# Nanobody design review: a HEPN domain-containing protein

The target is a HEPN domain-containing protein, and the sequence used here may be just one domain of it. The site is a mostly helical surface with a short loop, mixing hydrophobic and charged side chains.

Target sequence: MKDEVKNWIDSARYDFETAENLFASGRYIYTVFMCHLSLEKMIKAKIEEITGKAPPRSHDLEYLLSIAGLSPDKEAEIFISEISNLSIVTRYPGDFHRMLKDFSKVRTEFILNKTKEIIEWIKKCLTP

Starting nanobody: QVKLEESGGGLVQAGGSLRLSCAASGSISNYEAMGWFRQAPGKEREFVADISLSNGSTYYADSVKGRFTIYRDNYKNTVYLQMNSLKPEDTAVYYCNAWHPLKLRSYWGQGTQVTVSS

Here is the predicted structure of the unmutated complex.
Amino acid sequence: MKDEVKNWIDSARYDFETAENLFASGRYIYTVFMCHLSLEKMIKAKIEEITGKAPPRSHDLEYLLSIAGLSPDKEAEIFISEISNLSIVTRYPGDFHRMLKDFSKVRTEFILNKTKEIIEWIKKCLTP
Amino acid sequence: QVKLEESGGGLVQAGGSLRLSCAASGSISNYEAMGWFRQAPGKEREFVADISLSNGSTYYADSVKGRFTIYRDNYKNTVYLQMNSLKPEDTAVYYCNAWHPLKLRSYWGQGTQVTVSS
């Protein structure tokens, strides 16, 4: 495994552990944001592995998946699409109160666990 | 789509109890959580309680913890909110909510009024 690919994976792990800490502190909106960032970095790890080049500076997970040549199952594909859209929306406070209502502990825990599953799936798509 | 029908609201004296019901129909198998929110006059809608449909874990707002219990009947696709030791500040319209785990959004019932008199 190249150093650049390992750096992406290590940084993604750091971000996911940050999501776990934010979840434990009841900061659910930012738990979801860190889930997105961790997925972004895992996908970028795959892009660097297959291209040998720095990944695009995009935050669009669907775009990054297409470059990575990753084909998650349908449920994961829908989840990734929706969480990618939430990253864009969190920049505008008009949705803040809706997001507070949508991201209870129970719901955020589901998102955290689903993110972990997808991260582990991407790791299996990487060369050891 | 899921359809949500709330019932069980009404007028009750302080210290009393009510049980709210939310019957879900349609595509409930696609949903991960159901829960209750409430809105008092002049206030924003606030979270009350949530239950996972996959593993049964629950979560409560601090203001209702120890007094309210959320539980479900998997057989009837119905979620209940047992409200004990009711206080006048519990007066609100209570909304049932179903959350889609893949679309990351909520669907709402029409609401049921709970009024707690002193």

All structures and outcomes here are computed predictions, with no experiment behind them. Numbering is sequential along each chain and follows no antibody scheme. Every mutation is in the binder, and each mutant is built from and compared with the reference, the best design up to that point.

## 1. His100→Ser

His100→Ser is predicted to leave the stability of the complex about the same. Neither side chain at this CDR3 position holds a steady target contact, which may explain the tolerance. Nearby, binder Leu102 loses touch with target Glu75 at no evident cost. The reference keeps His100.

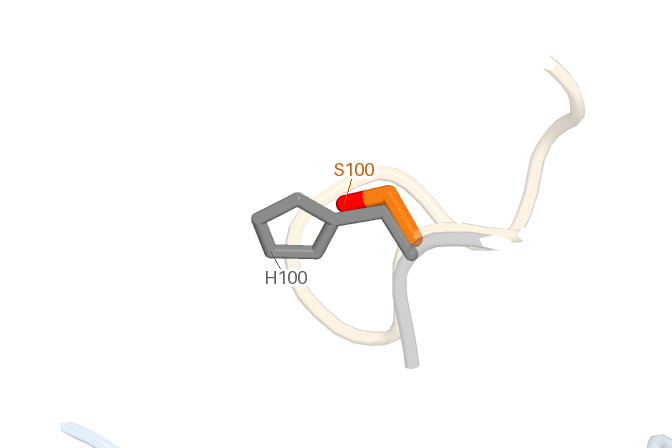
His100→Ser, with no target residue near enough to draw; close-ups show the old side chain in gray, the new one in orange and target residues in blue. Here and below, any dashes link polar atoms that lie close in one sampled model; the description keeps to bonds found in a majority of the models.

## 2. Asp50→Gln

Asp50→Gln is predicted to destabilize the complex strongly. In CDR2, the aspartate hydrogen-bonds to target Ser104, rests against target Val106 and forms a salt bridge with target Arg107. Glutamine is longer and neutral, and either difference could explain why the mutant cannot be placed reliably on the target. Asp50 stays.

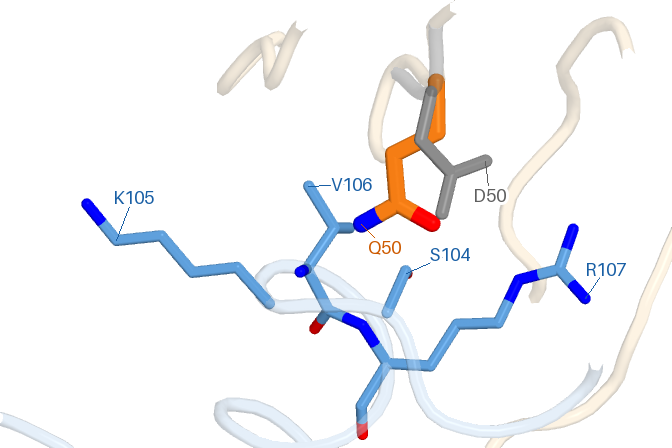
Asp50→Gln overlaid on the reference pose, with target Ser104, Lys105, Val106 and Arg107.

## 3. Tyr59→Arg

With Tyr59→Arg, the complex is predicted to be greatly destabilized. The CDR2 tyrosine lies against target Lys105, and the mutant has no dependable binding mode. An aromatic ring suits lysine's aliphatic stem, whereas arginine probably brings an unwelcome positive charge alongside it. The tyrosine is retained.

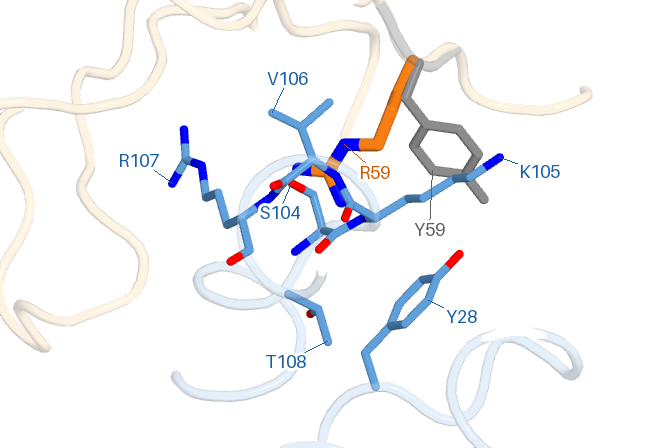
Tyr59→Arg overlaid on the reference pose, with target Tyr28, Ser104, Lys105, Val106, Arg107 and Thr108.

## 4. Trp99→Asn

Trp99→Asn is predicted to destabilize the complex severely. This CDR3 tryptophan spans target Arg107, Phe110 and Ile111. A small amide likely cannot cover that surface as the broad indole does, and the mutant's position on the target is uncertain. Trp99 remains.

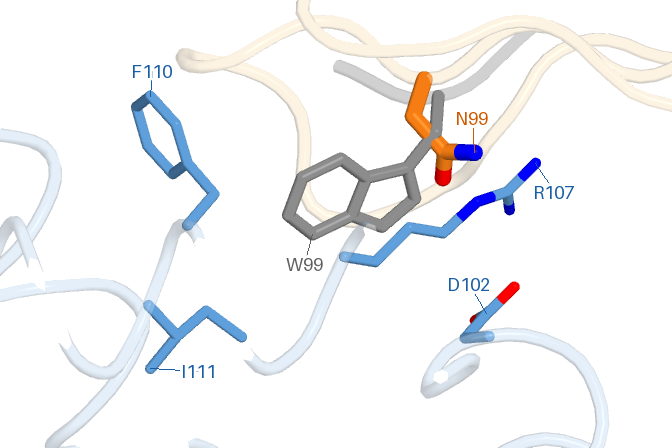
Trp99→Asn overlaid on the reference pose, with target Asp102, Arg107, Phe110 and Ile111.

## 5. Leu102→Gly

For Leu102→Gly, the prediction is a destabilized complex. The CDR3 leucine touches target Glu75, while the glycine mutant yields no trustworthy pose. Removing the side chain gives up that contact and may also loosen the loop. The mutation is dropped.

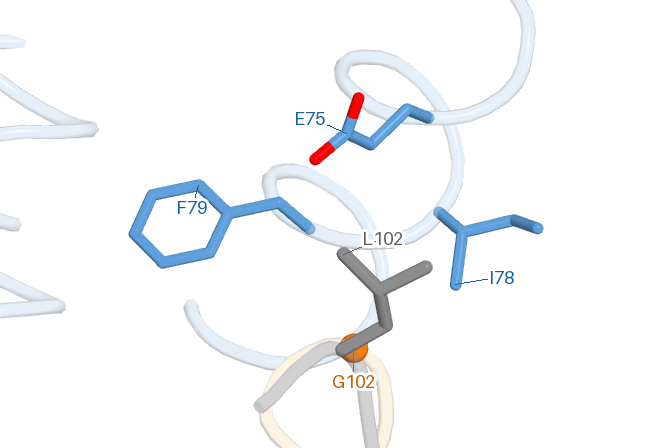
Leu102→Gly, with target Glu75, Ile78 and Phe79.

## 6. Asp50→Ser

Asp50→Ser is predicted to destabilize the complex markedly. Serine can hydrogen-bond, but it is shorter than aspartate and has no charge to offer target Arg107. No reliable pose emerges, suggesting that a hydroxyl cannot replace the carboxylate beside target Ser104. The reference is unchanged.

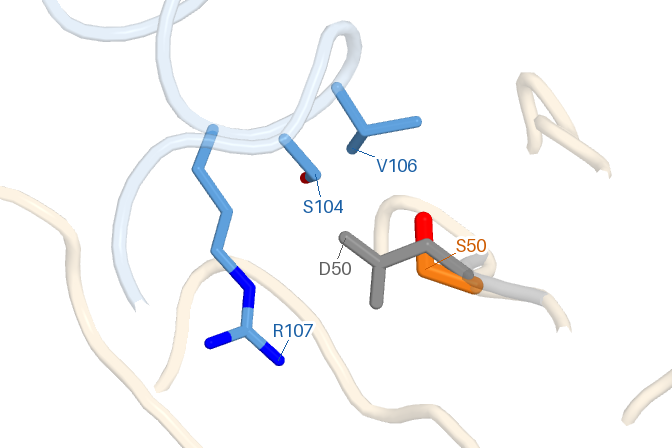
Asp50→Ser overlaid on the reference pose, with target Ser104, Val106 and Arg107.

## 7. Pro101→Ser

Pro101→Ser is predicted to stabilize the complex. Both residues sit in CDR3 against target Phe110, so the contacts do not explain the gain. One possibility is that serine frees the backbone from proline's constraint while staying compact. This mutant becomes the reference.

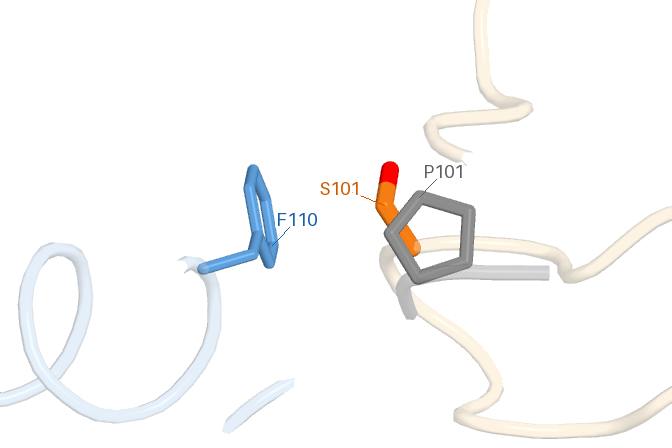
Pro101→Ser, with target Phe110.

## 8. Ser101→Leu

Ser101→Leu is predicted to destabilize the complex sharply. Leucine might seem a natural partner for target Phe110, which the serine touches, yet the mutant has no well-defined pose. Since both proline and serine are accommodated, limited space is a plausible cause. Ser101 is kept.

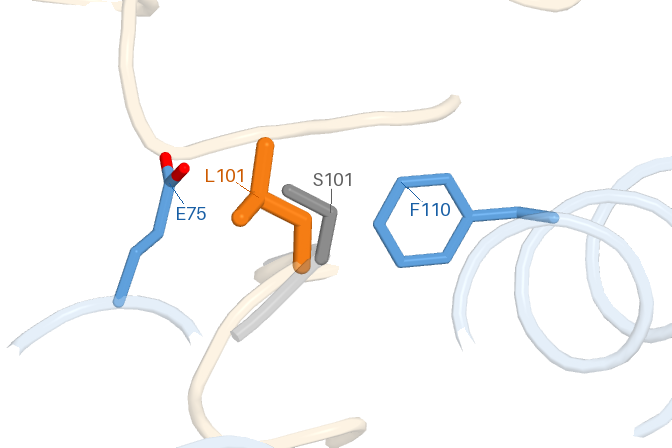
Ser101→Leu, with target Glu75 and Phe110.

## 9. Asn97→Tyr

Under Asn97→Tyr, the complex is predicted to be destabilized. The CDR3 asparagine hydrogen-bonds to target Arg107, and tyrosine merely leans against that residue. The arginine seems better served here by a compact hydrogen-bond acceptor than by a ring. Asn97 stays.

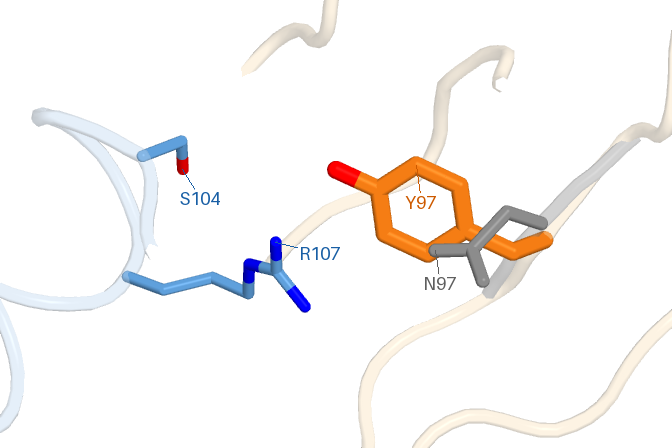
Asn97→Tyr, with target Ser104 and Arg107.

## 10. Leu104→Tyr

Leu104→Tyr is predicted to destabilize the complex greatly. This CDR3 leucine nestles among target Phe79, Glu82, Ile83, Leu86 and Ile111, a largely hydrophobic patch. The mutant cannot be positioned with confidence, perhaps because tyrosine is too long and rigid for the space. The leucine remains.

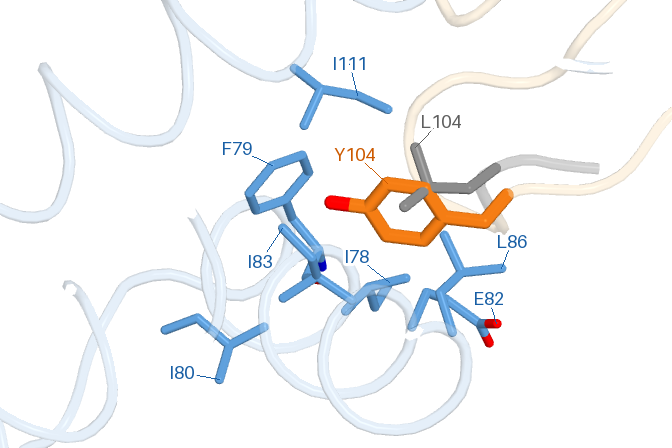
Leu104→Tyr overlaid on the reference pose, with target Ile78, Phe79, Ile80, Glu82, Ile83, Leu86 and Ile111.

## 11. Asp50→Asn

Asp50→Asn is predicted to leave the complex strongly destabilized. Asparagine nearly matches aspartate's shape, yet it too gives no dependable pose. Together with glutamine and serine, it points to the carboxylate itself, as a partner for target Ser104 and Arg107, as the important feature. Asp50 is retained.

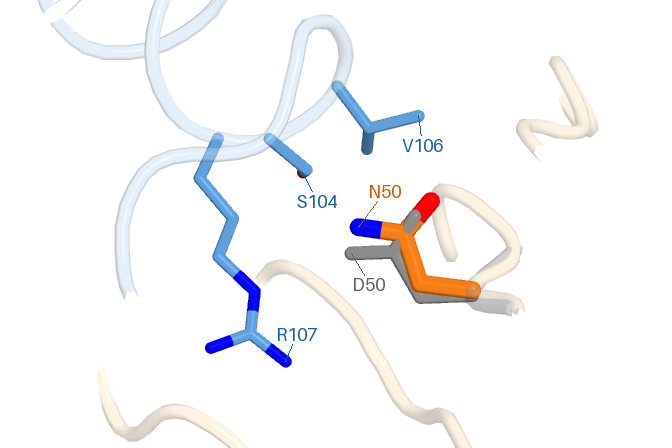
Asp50→Asn overlaid on the reference pose, with target Ser104, Val106 and Arg107.

## 12. Ser106→Asp

Ser106→Asp is predicted to stabilize the complex. At this CDR3 position, a hydrogen bond to target Arg107 becomes a salt bridge, which apparently outweighs the like charge of nearby target Asp102. Elsewhere, binder Tyr59 gains contact with target Tyr28, binder Asp50 loses its salt bridge to target Arg107, and binder Leu104 leaves target Ile83. The mutant is the new reference.

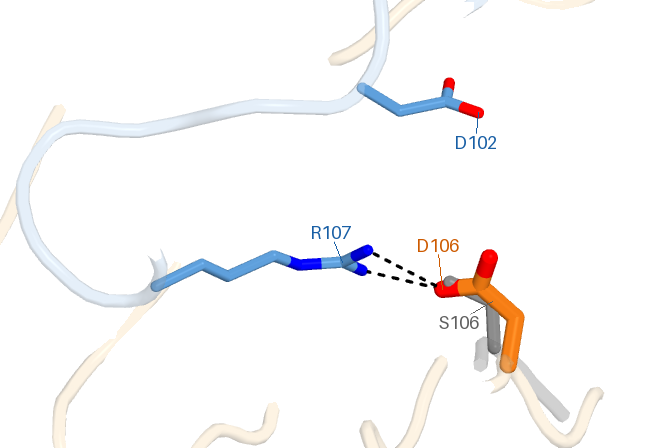
Ser106→Asp, with target Asp102 and Arg107.

## 13. Glu32→Ile

The prediction for Glu32→Ile is that it destabilizes the complex. Both side chains reach target Phe110 from CDR1, so the contacts offer no clear reason. Greater hydrophobicity is evidently not enough, and the branched isoleucine may fit less well than flexible glutamate. Glu32 is kept.

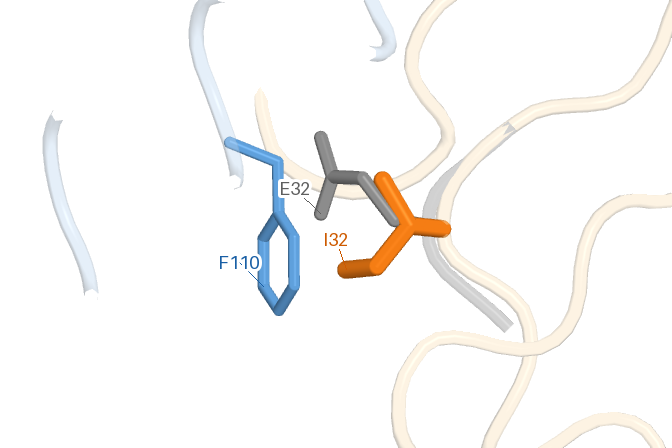
Glu32→Ile, with target Phe110.

## 14. Ser57→Met

Ser57→Met is predicted to neither stabilize nor destabilize the complex appreciably. The CDR2 serine only grazes target Val106 and Glu109, while methionine lies against both and also reaches target Lys105. The added contact seems to be peripheral and worth little. Ser57 stays.

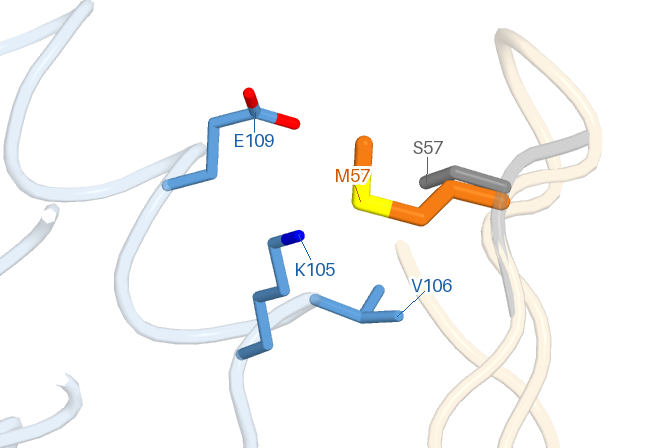
Ser57→Met, with target Lys105, Val106 and Glu109.

## 15. Ser57→Asp

With Ser57→Asp, predicted stability is essentially unchanged. The aspartate brings a negative charge near target Glu109 without an evident penalty. Tolerance of both methionine and aspartate suggests a solvent-exposed edge of the interface. The reference again keeps serine.

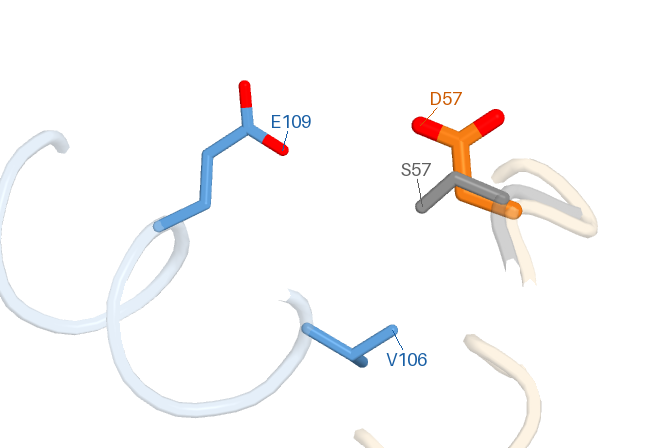
Ser57→Asp, with target Val106 and Glu109.

## 16. Asp106→Gln

Asp106→Gln is predicted to destabilize the complex heavily. Glutamine replaces the salt bridge to target Arg107 and the like-charge pairing with target Asp102 with hydrogen bonds to both. Binder Asp50 also regains its salt bridge to target Arg107, and binder Leu104 its contact with target Ile83.

These gains make the size of the loss hard to explain from contacts. As aspartate also outperforms serine, a short, negatively charged side chain appears to suit this position best. Asp106 remains.

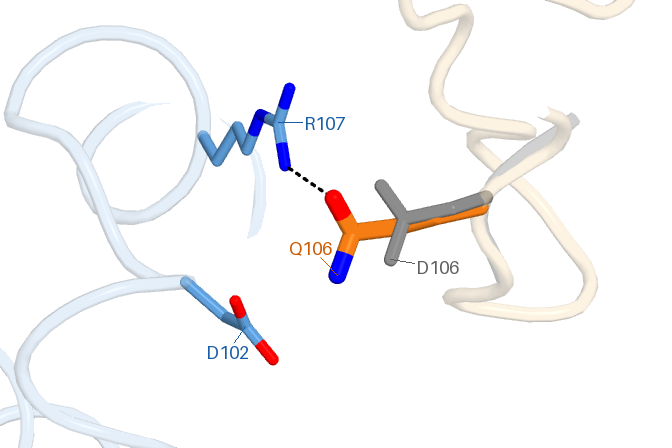
Asp106→Gln, with target Asp102 and Arg107.

## 17. Leu102→Thr

Leu102→Thr is predicted to stabilize the complex. Threonine touches target Glu75 just as leucine does, so the contacts leave the cause open. A smaller, polar side chain may suit an acidic neighbour better while still restraining the loop more than glycine. The mutation is carried into the reference.

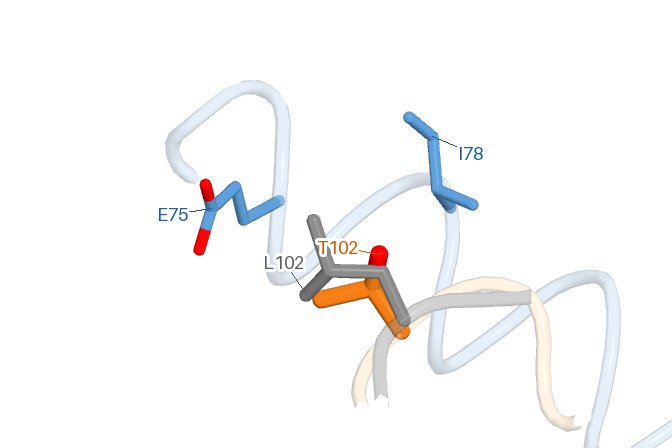
Leu102→Thr, with target Glu75 and Ile78.

## 18. Trp99→Ser

Trp99→Ser is predicted to destabilize the complex severely. In the current reference, the tryptophan covers target Phe103 as well as Arg107, Phe110 and Ile111. Serine, like asparagine, gives no reliable pose, reinforcing the inference that this surface needs a large ring. Trp99 is kept.

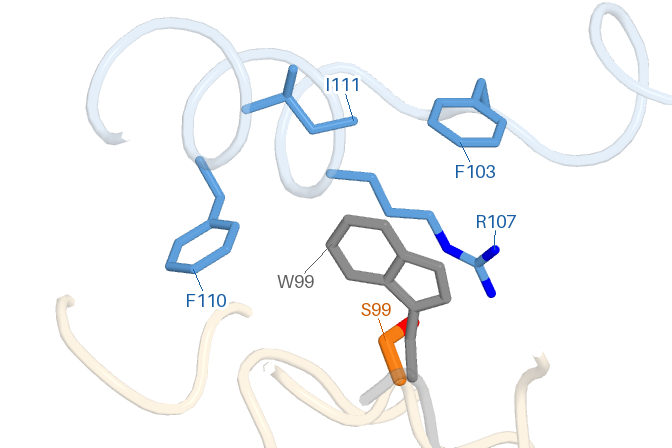
Trp99→Ser overlaid on the reference pose, with target Phe103, Arg107, Phe110 and Ile111.

## The best design

The best design is mutant 17, which carries Pro101→Ser + Leu102→Thr + Ser106→Asp, all in CDR3. Together these mutations are predicted to stabilize the complex greatly relative to the start, and the interface is modelled with confidence.

Final nanobody: QVKLEESGGGLVQAGGSLRLSCAASGSISNYEAMGWFRQAPGKEREFVADISLSNGSTYYADSVKGRFTIYRDNYKNTVYLQMNSLKPEDTAVYYCNAWHSTKLRDYWGQGTQVTVSS

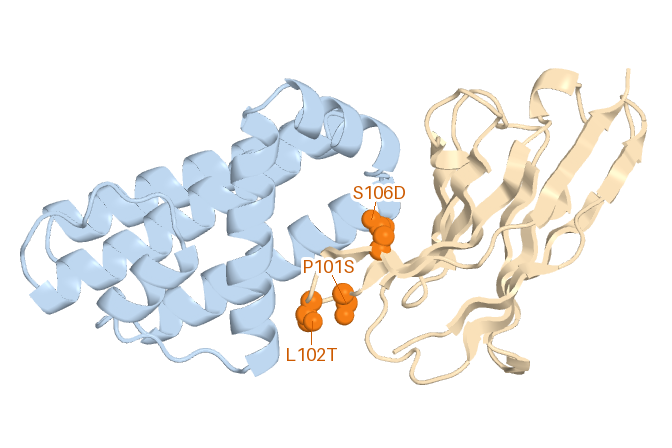
The final complex, with the target in pale blue, the binder in pale orange and the side chains that differ from the start as orange spheres.

## What this target wants from a binder

The predictions favor a binder organized around target Arg107, with Asp106 forming a salt bridge, Asn97 a hydrogen bond, and Trp99 covering both the arginine and target Phe103, Phe110 and Ile111. They also favor Asp50 beside target Ser104 and Val106, although its substitutions were all tested before its salt bridge to the arginine was lost.

Around this core, the preferred binder residues are Leu104 against target Phe79, Glu82 and Leu86, and Tyr59 against target Tyr28, Ser104 and Lys105. Small polar side chains do best at binder 101 and 102, and glutamate beats isoleucine at binder 32. Binder 57 and 100 tolerate the changes tried.

The final model also shows salt bridges from binder Glu44, Arg45 and Arg105 to target Lys101, Asp102 and Glu82, respectively. Binder Phe37 and Phe47 rest against target Asp102 and Ser104. No mutant tests these positions.

In the binder, the predictions argue against neutralizing Asp50 or Asp106, shrinking Trp99, placing a positive charge at 59, adding bulk at 97, 101 or 104, and removing the side chain at 102.